Scientist: Which surface does this nanobody cover on its target, a sporulation protein from Domibacillus aminovorans?

The target, possibly a single domain, is: MIRVFRSLIGSVSGKASINLTLDTNEFLPGEKVNGYFSIKGGSFKQQLNRLECDLVVTGKQKQAEELIGEGITILTSRSIDPHASSRIPFTFQLPNGLTPSSNVCQYRFRTKLTFSNGDKRVDHDQIKILTSKTENISS

The starting nanobody, numbered straight along its chain, is: QVQLVESGGGLVRTGGSLRLSCAASGSSSSSYVFKWYRQAPGLQREWIATIYISGKTRYASSVEGRFTGSRENEETVYLYLNNLEPEDTAVYYCEVFDLSEVRSYWGQGTQVTVSS

A model of the two together, with the target as the first chain:
């Protein structure tokens, strides 16, 4: 019965997961972001229809996020086998007019998977927007 | 503090077109996300379009294909209303999200009336 018990425990999580890995998490306004999504299959086969990743912001006193830039949308019909791992490249062009990050202006990438049965998975990855400088700080 | 000026509403016949505009004034270093809403008498306010900082635009299904949003510059957007029908009669509102304040502001609205 140990095998059945472990299988039932695995089934409790049920759903595929997603994680965004970035080359760095600090940027100047207008920089290009590079990274990849890691998708790990859940307890059963799922058909992935849509992967969206958008830039959102929250203020200090707000709990709701505001979408400020639509990022990448990948329409796919990829099958995700149970417990399988896959990677999808990610790039995003940051807008030039971003305010630097602060305790009252916090940026995140919001990633959504949508499966053919309507199930959704959401992940968030905070980034920091640095102050733009006009001084010569590199050569 | 952001001030909004909405304009372009009016009376138009079925099948006609209008251009609405929304101009925000405030800090010139701020970036704005603009949203258009409408509210017909006795109904709840309905989101109809969003114009992001990049100029990319998204629409509600009720208006997609007939309405077009565009960004003129950092502080001004348009909403082109085409193939208007009596059901499009409403007060049209602009909301601006000011990124530098992480805060929204609303206009007073502009009336669009579509006669049959």
């Amino acid at each position: 019965m140990i095998r059945v018990f472990r299988s039932l425990i695995g089934s409790v999580s049920g759903k595929a997961s997603i994680n965004l890995t970035l080359d760095t998490n600090e940027f100047l306004p207008g920089e290009k972001v590079n990274g990849y999504f890691s998708i790990k299959g859940g307890s059963f086969k799922q058909q992935l229809n849509r992967l969206e990743c958008d830039l959102v912001v929250t203020g200090k006193q707000k709990q709701a996020e505001e979408l400020i830039g639509e990022g990448i949308t990948i329409l796919t019909s990829r099958s995700i086998d149970p417990h399988a791992s896959s990677r999808i490249p990610f790039t995003f062009q940051l807008p030039n007019g971003l305010t630097p990050s602060s305790n009252v202006c916090q940026y995140r990438f919001r990633t959504k998977l949508t499966f053919s049965n309507g199930d959704k998975r959401v992940d968030h990855d905070q980034i920091k927007i640095l102050t733009s400088k006009t001084e010569n700080i590199s050569s | 503090q952001v001030q909004l000026v909405e304009s372009g509403g009016g009376l138009v016949r079925t099948g006609g077109s209008l251009r609405l505009s929304c101009a925000a004034s405030g800090s010139s270093s701020s970036s704005y996300v603009f949203k258009w809403y409408r509210q017909a008498p006795g109904l709840q306010r309905e989101w109809i379009a969003t114009i992001y900082i990049s100029g990319k635009t998204r629409y509600a299904s009720s208006v997609e294909g007939r309405f077009t949003g565009s960004r003129e510059n950092e502080e001004t957007v348009y909403l082109y209303l085409n193939n208007l029908e009596p059901e499009d009669t409403a007060v049209y509102y602009c909301e601006v999200f000011d990124l530098s304040e992480v805060r929204s502001y609303w206009g007073q609205g502009t009336q669009v009336t579509v006669s049959s």

Colleague: It covers the target's strand from E66 to E70, with hydrophobic I68 between the acids, the strand residues V57 and Y107, and loops around P95 and C105. Structures and binding effects alike are computed, not measured, and may be mistaken. We compare each design with the template, the best so far.

Scientist: Do the binder replacements I53V and S54T favour binding or disfavour it?

Colleague: They are predicted to disfavour it. In CDR2, I53 rests against the target's P95, while S54 has no steady partner. Valine removes a carbon and threonine adds one, but the variant has no reliable placement, and the contacts don't explain why.

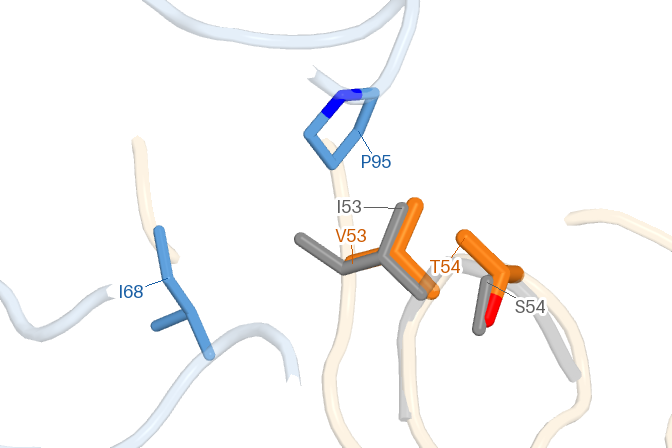
I53V and S54T laid onto the template's pose near target I68 and P95, with old side chains gray, new ones orange and target residues blue. Dashes in these pictures mark polar contacts in a single prediction; only those that persist from model to model count as bonds in the text.

Scientist: Weaker or stronger: the binder with K35Y and Y52L?

Colleague: Weaker, by prediction, with an uncertain pose. K35 in CDR1 forms a salt bridge with target E66, and Y52 in CDR2 lies across target L67, I68 and E70. Losing either the charge or the broad ring could be responsible.

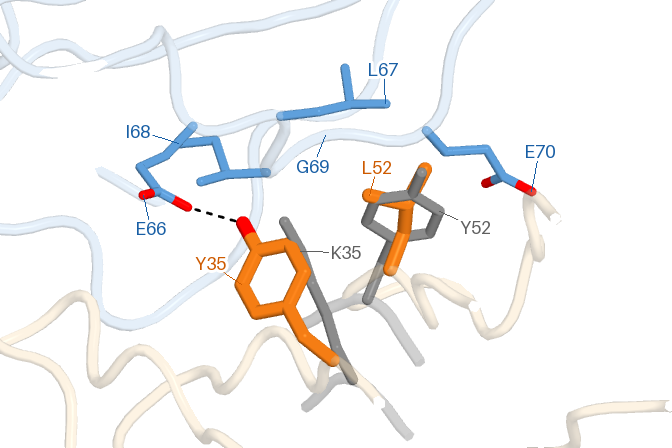
K35Y and Y52L beside the target's E66 to E70 strand.

Scientist: Would the Y52V and F97H variant bind less well than the template?

Colleague: Yes, it is expected to, and its position is unclear. The binder's F97, in CDR3, covers target V57, E66 and I68. Histidine is more polar, and valine has far less reach than Y52, so both may leave I68 poorly covered.

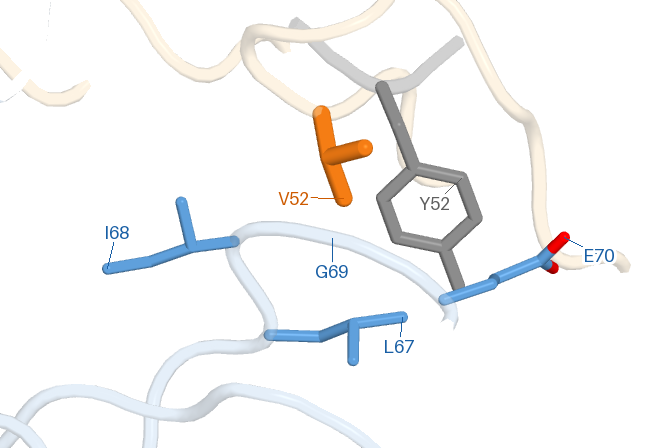
Y52V beside target L67, I68, G69 and E70.

Scientist: What verdict would you give K56L with S104E?

Colleague: Unfavourable; predicted binding goes down, without a dependable pose. K56 in CDR2 pairs with target E70, a salt bridge leucine cannot make. The binder's S104 has no steady contact, though an added acid may suit this acidic patch poorly.

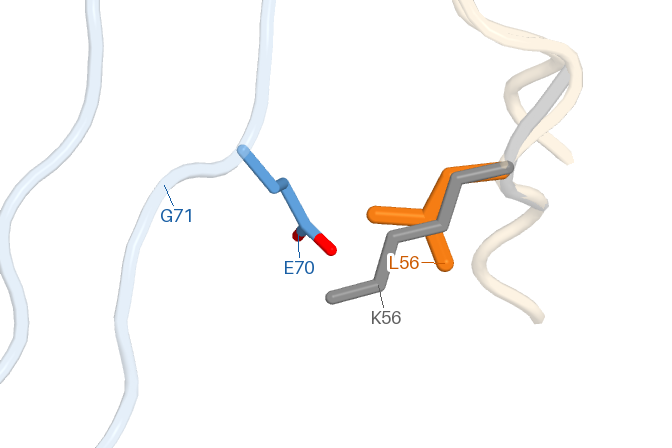
K56L laid onto the template's pose near target E70 and G71.

Scientist: After K56P and R103Y, does the binder attach better?

Colleague: No, less well in the prediction, and its placement is doubtful. Proline also gives up the charge facing target E70, and it constrains the backbone. R103 in CDR3 has no lasting partner, but its replacement could contribute too.

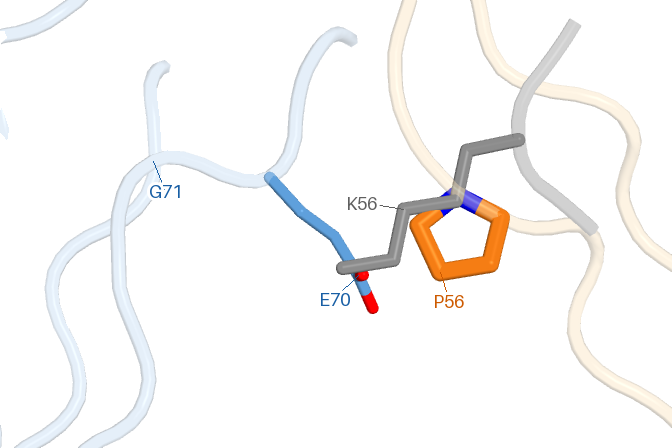
K56P near target E70 and G71.

Scientist: Is it true that the S31T and V102A variant binds more poorly?

Colleague: Yes, according to the prediction, which leaves the pose unresolved. S31 in CDR1 hydrogen-bonds to the backbone of target G97, and V102 in CDR3 sits against target G59 and C105. Threonine might crowd the first site, or alanine underfill the second.

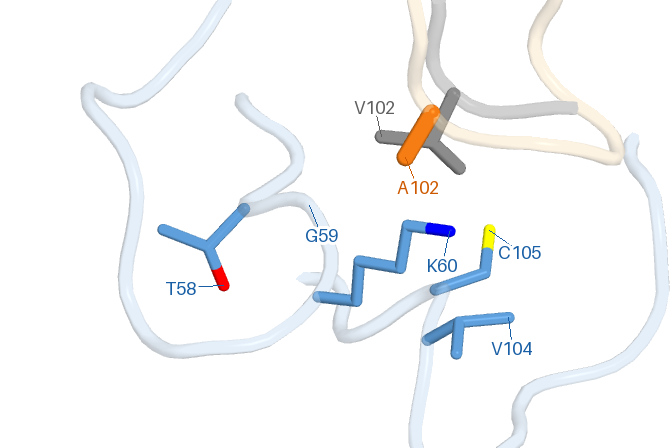
V102A near target T58, G59, K60, V104 and C105.

Scientist: Do I53V and L99V favour binding or disfavour it?

Colleague: They favour it in the model, so this becomes the template. V53 keeps the contact with target P95. In CDR3, the binder's L99 touches target V57, I68, L98 and Y107, whereas V99 keeps only V57 and Y107. Meanwhile, the binder's S31 stops leaning on target G97 and gains hydrogen bonds to target T99, including its backbone. Smaller side chains may let the loops settle better, though neither replacement is tested alone.

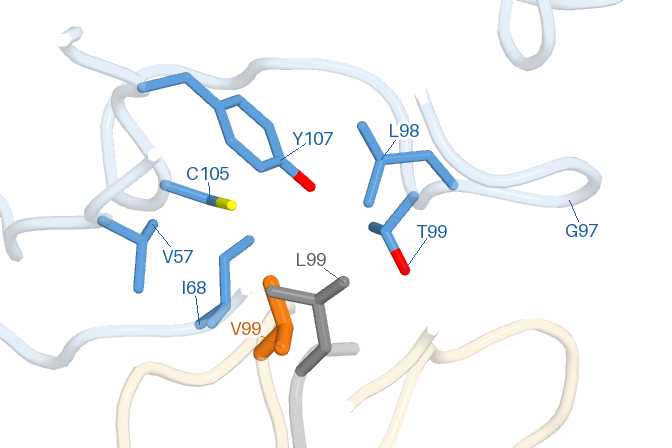
L99V among target V57, I68, G97, L98, T99, C105 and Y107.

Scientist: Weaker or stronger: the binder with S30T and R58N?

Colleague: Stronger, as computed, and both carry forward. Position 30 in CDR1 only grazes target T99, before and after. In CDR2, R58 trades its salt bridge with target E70 for a hydrogen bond from N58. With the binder's K56 still beside that acid, a shorter, neutral donor may be enough.

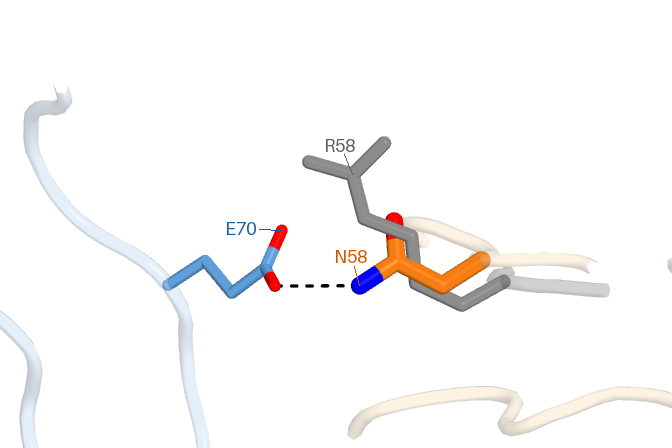
R58N beside target E70.

Scientist: Would the Y52F and S100D variant bind less well than the template?

Colleague: Yes, far less well by prediction, with no trustworthy pose. The template's Y52 now spans target L67 through E70, and its S100 in CDR3 rests on target T99. Phenylalanine keeps the ring without the hydroxyl, while aspartate brings charge to a close contact. Either could be costly.

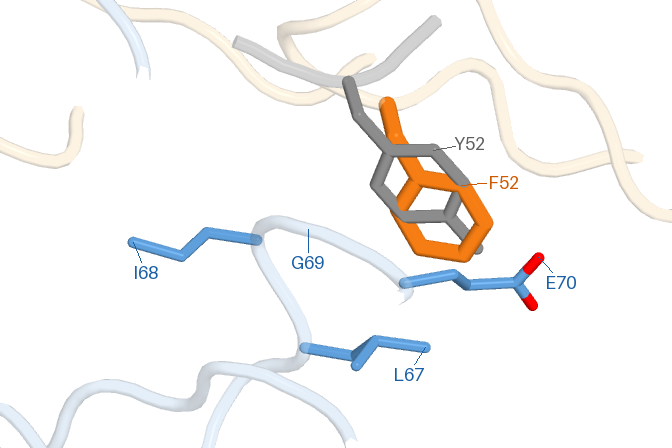
Y52F beside target L67, I68, G69 and E70.

Scientist: What verdict would you give S29R with S100N?

Colleague: Very unfavourable; predicted binding drops sharply and the placement is uncertain. S29 in CDR1 skims target T99, which the binder's S100 also touches. Since neutral asparagine and charged aspartate both appear in much poorer designs, space at 100 may be tight, but bulky arginine could also be at fault.

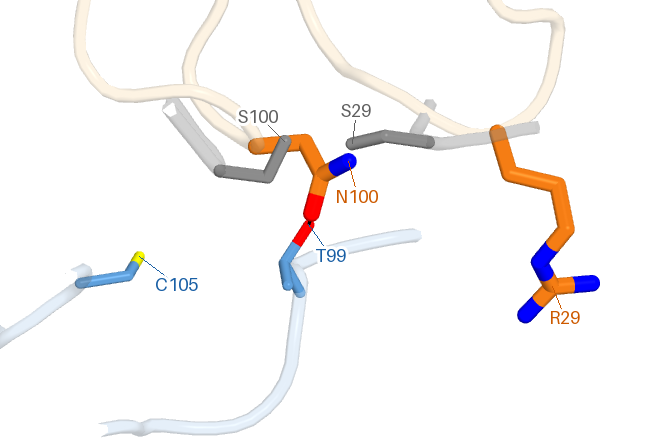
S29R and S100N near target T99 and C105.

Scientist: After Y52G and K56R, does the binder attach better?

Colleague: No, it is expected to attach much less well, and no pose is convincing. Arginine keeps the charge that K56 offers target E70, but glycine removes the whole side chain covering target L67 through E70. I suspect the glycine, without being able to separate them.

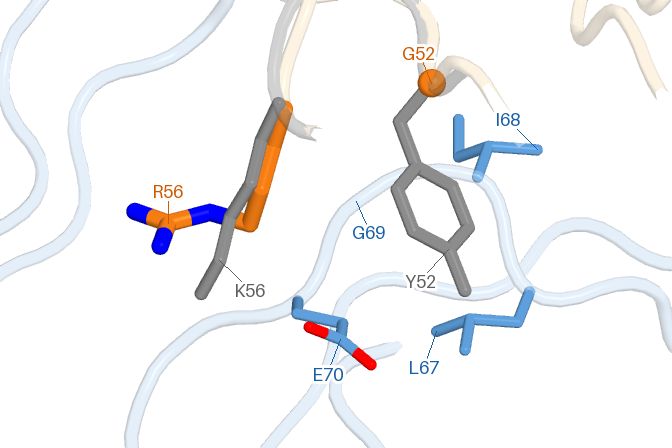
Y52G and K56R laid onto the template's pose beside target L67 through E70.

Scientist: Is it true that the S31L and Y52A variant binds more poorly?

Colleague: Yes, far more poorly in the model, with its position unsettled. The binder's S31 hydrogen-bonds to target G97 and T99, and leucine has no hydroxyl to offer. Alanine at 52 also leaves little to cover the target strand.

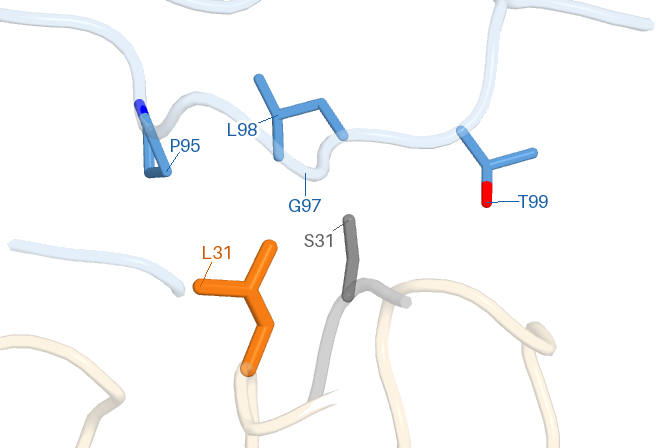
S31L near target P95, G97, L98 and T99.

Scientist: Do Y52A and F97L favour binding or disfavour it?

Colleague: They strongly disfavour predicted binding, and the pose is unreliable. Both binder rings flanking target I68 disappear. Leucine stays hydrophobic, but may not match the flat face that the binder's F97 presents to target V57, E66 and I68.

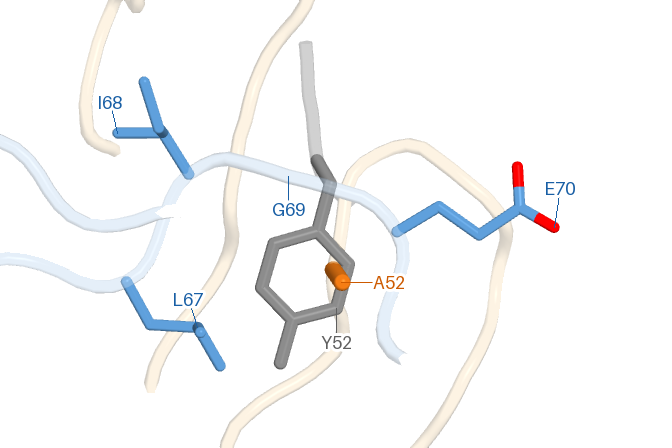
Y52A beside target L67, I68, G69 and E70.

Scientist: Weaker or stronger: the binder with S54T and D98A?

Colleague: Stronger, the prediction says, making this the template. S54 only brushes target P95, while T54 also lightly reaches target I68, G69, F92 and Q93. The binder's V53 gains contact with I68, although its S31 loses the bond to target G97 and its V99 leaves target V57. Position 98 in CDR3 has no steady contact either way, but removing an acid might help indirectly. This design contains both I53V and S54T, which fare worse in the starting sequence, so their effect seems to depend on the other replacements.

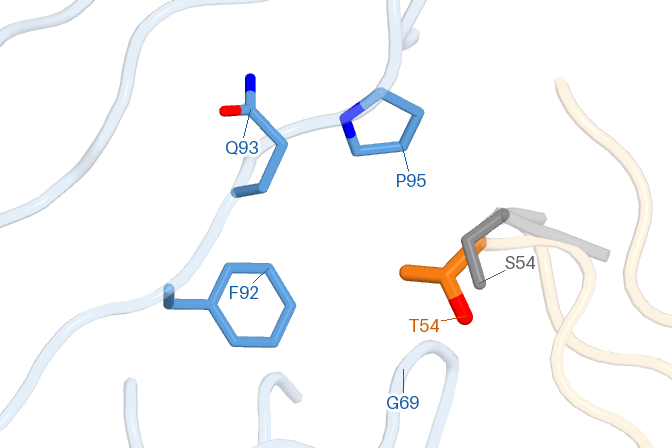
S54T near target G69, F92, Q93 and P95.

Scientist: Would the V53A and E101V variant bind less well than the template?

Colleague: Yes, it is predicted to. A53 keeps V53's backbone hydrogen bond and packing with target I68, but no longer reaches target P95. In CDR3, V101 loses E101's faint touch on target V104, and the binder's F97 comes away from I68. Thinner hydrophobic packing plausibly explains the decline.

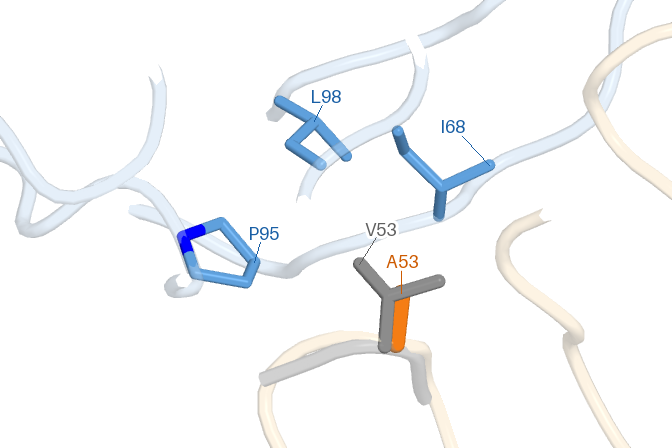
V53A near target I68, P95 and L98.

Scientist: Which design is best overall?

Colleague: The template carrying S30T, I53V, S54T, R58N, D98A and L99V. It is predicted to bind far better than the start, with a confidently modelled interface.

Its sequence is: QVQLVESGGGLVRTGGSLRLSCAASGSSSTSYVFKWYRQAPGLQREWIATIYVTGKTNYASSVEGRFTGSRENEETVYLYLNNLEPEDTAVYYCEVFAVSEVRSYWGQGTQVTVSS

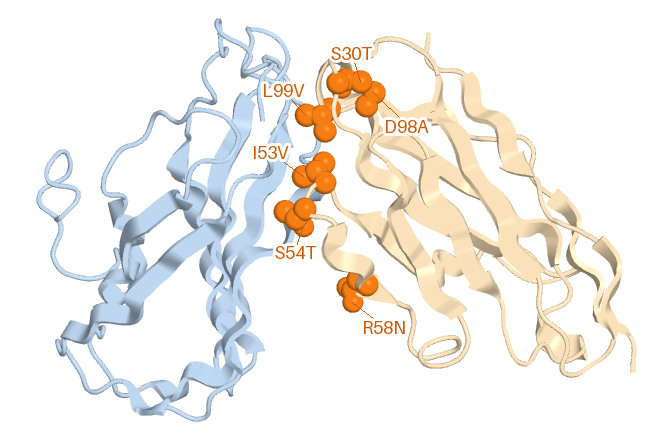
The final complex, with the target pale blue, the binder pale orange and side chains that differ from the start as orange spheres.

Scientist: So what does this target want from a binder?

Colleague: The predictions favour hydrophobic cover for target I68 from the binder's V33, Y52, V53 and F97, with V53 also reaching target P95 and bonding to the strand's backbone. They favour compact valines at binder positions 99 and 102, against target Y107 and C105 respectively, and a small threonine at 54. Among polar contacts, they favour the binder's K35 paired with target E66, its K56 and N58 at target E70, and its S31 bonding to target T99.

They argue against replacing the binder's Y52, F97 or lysines, enlarging its S31 or S100, or trimming its V53 or V102 to alanine. Because replacements come in pairs, these are preferences of combinations, and no single position's role is proven.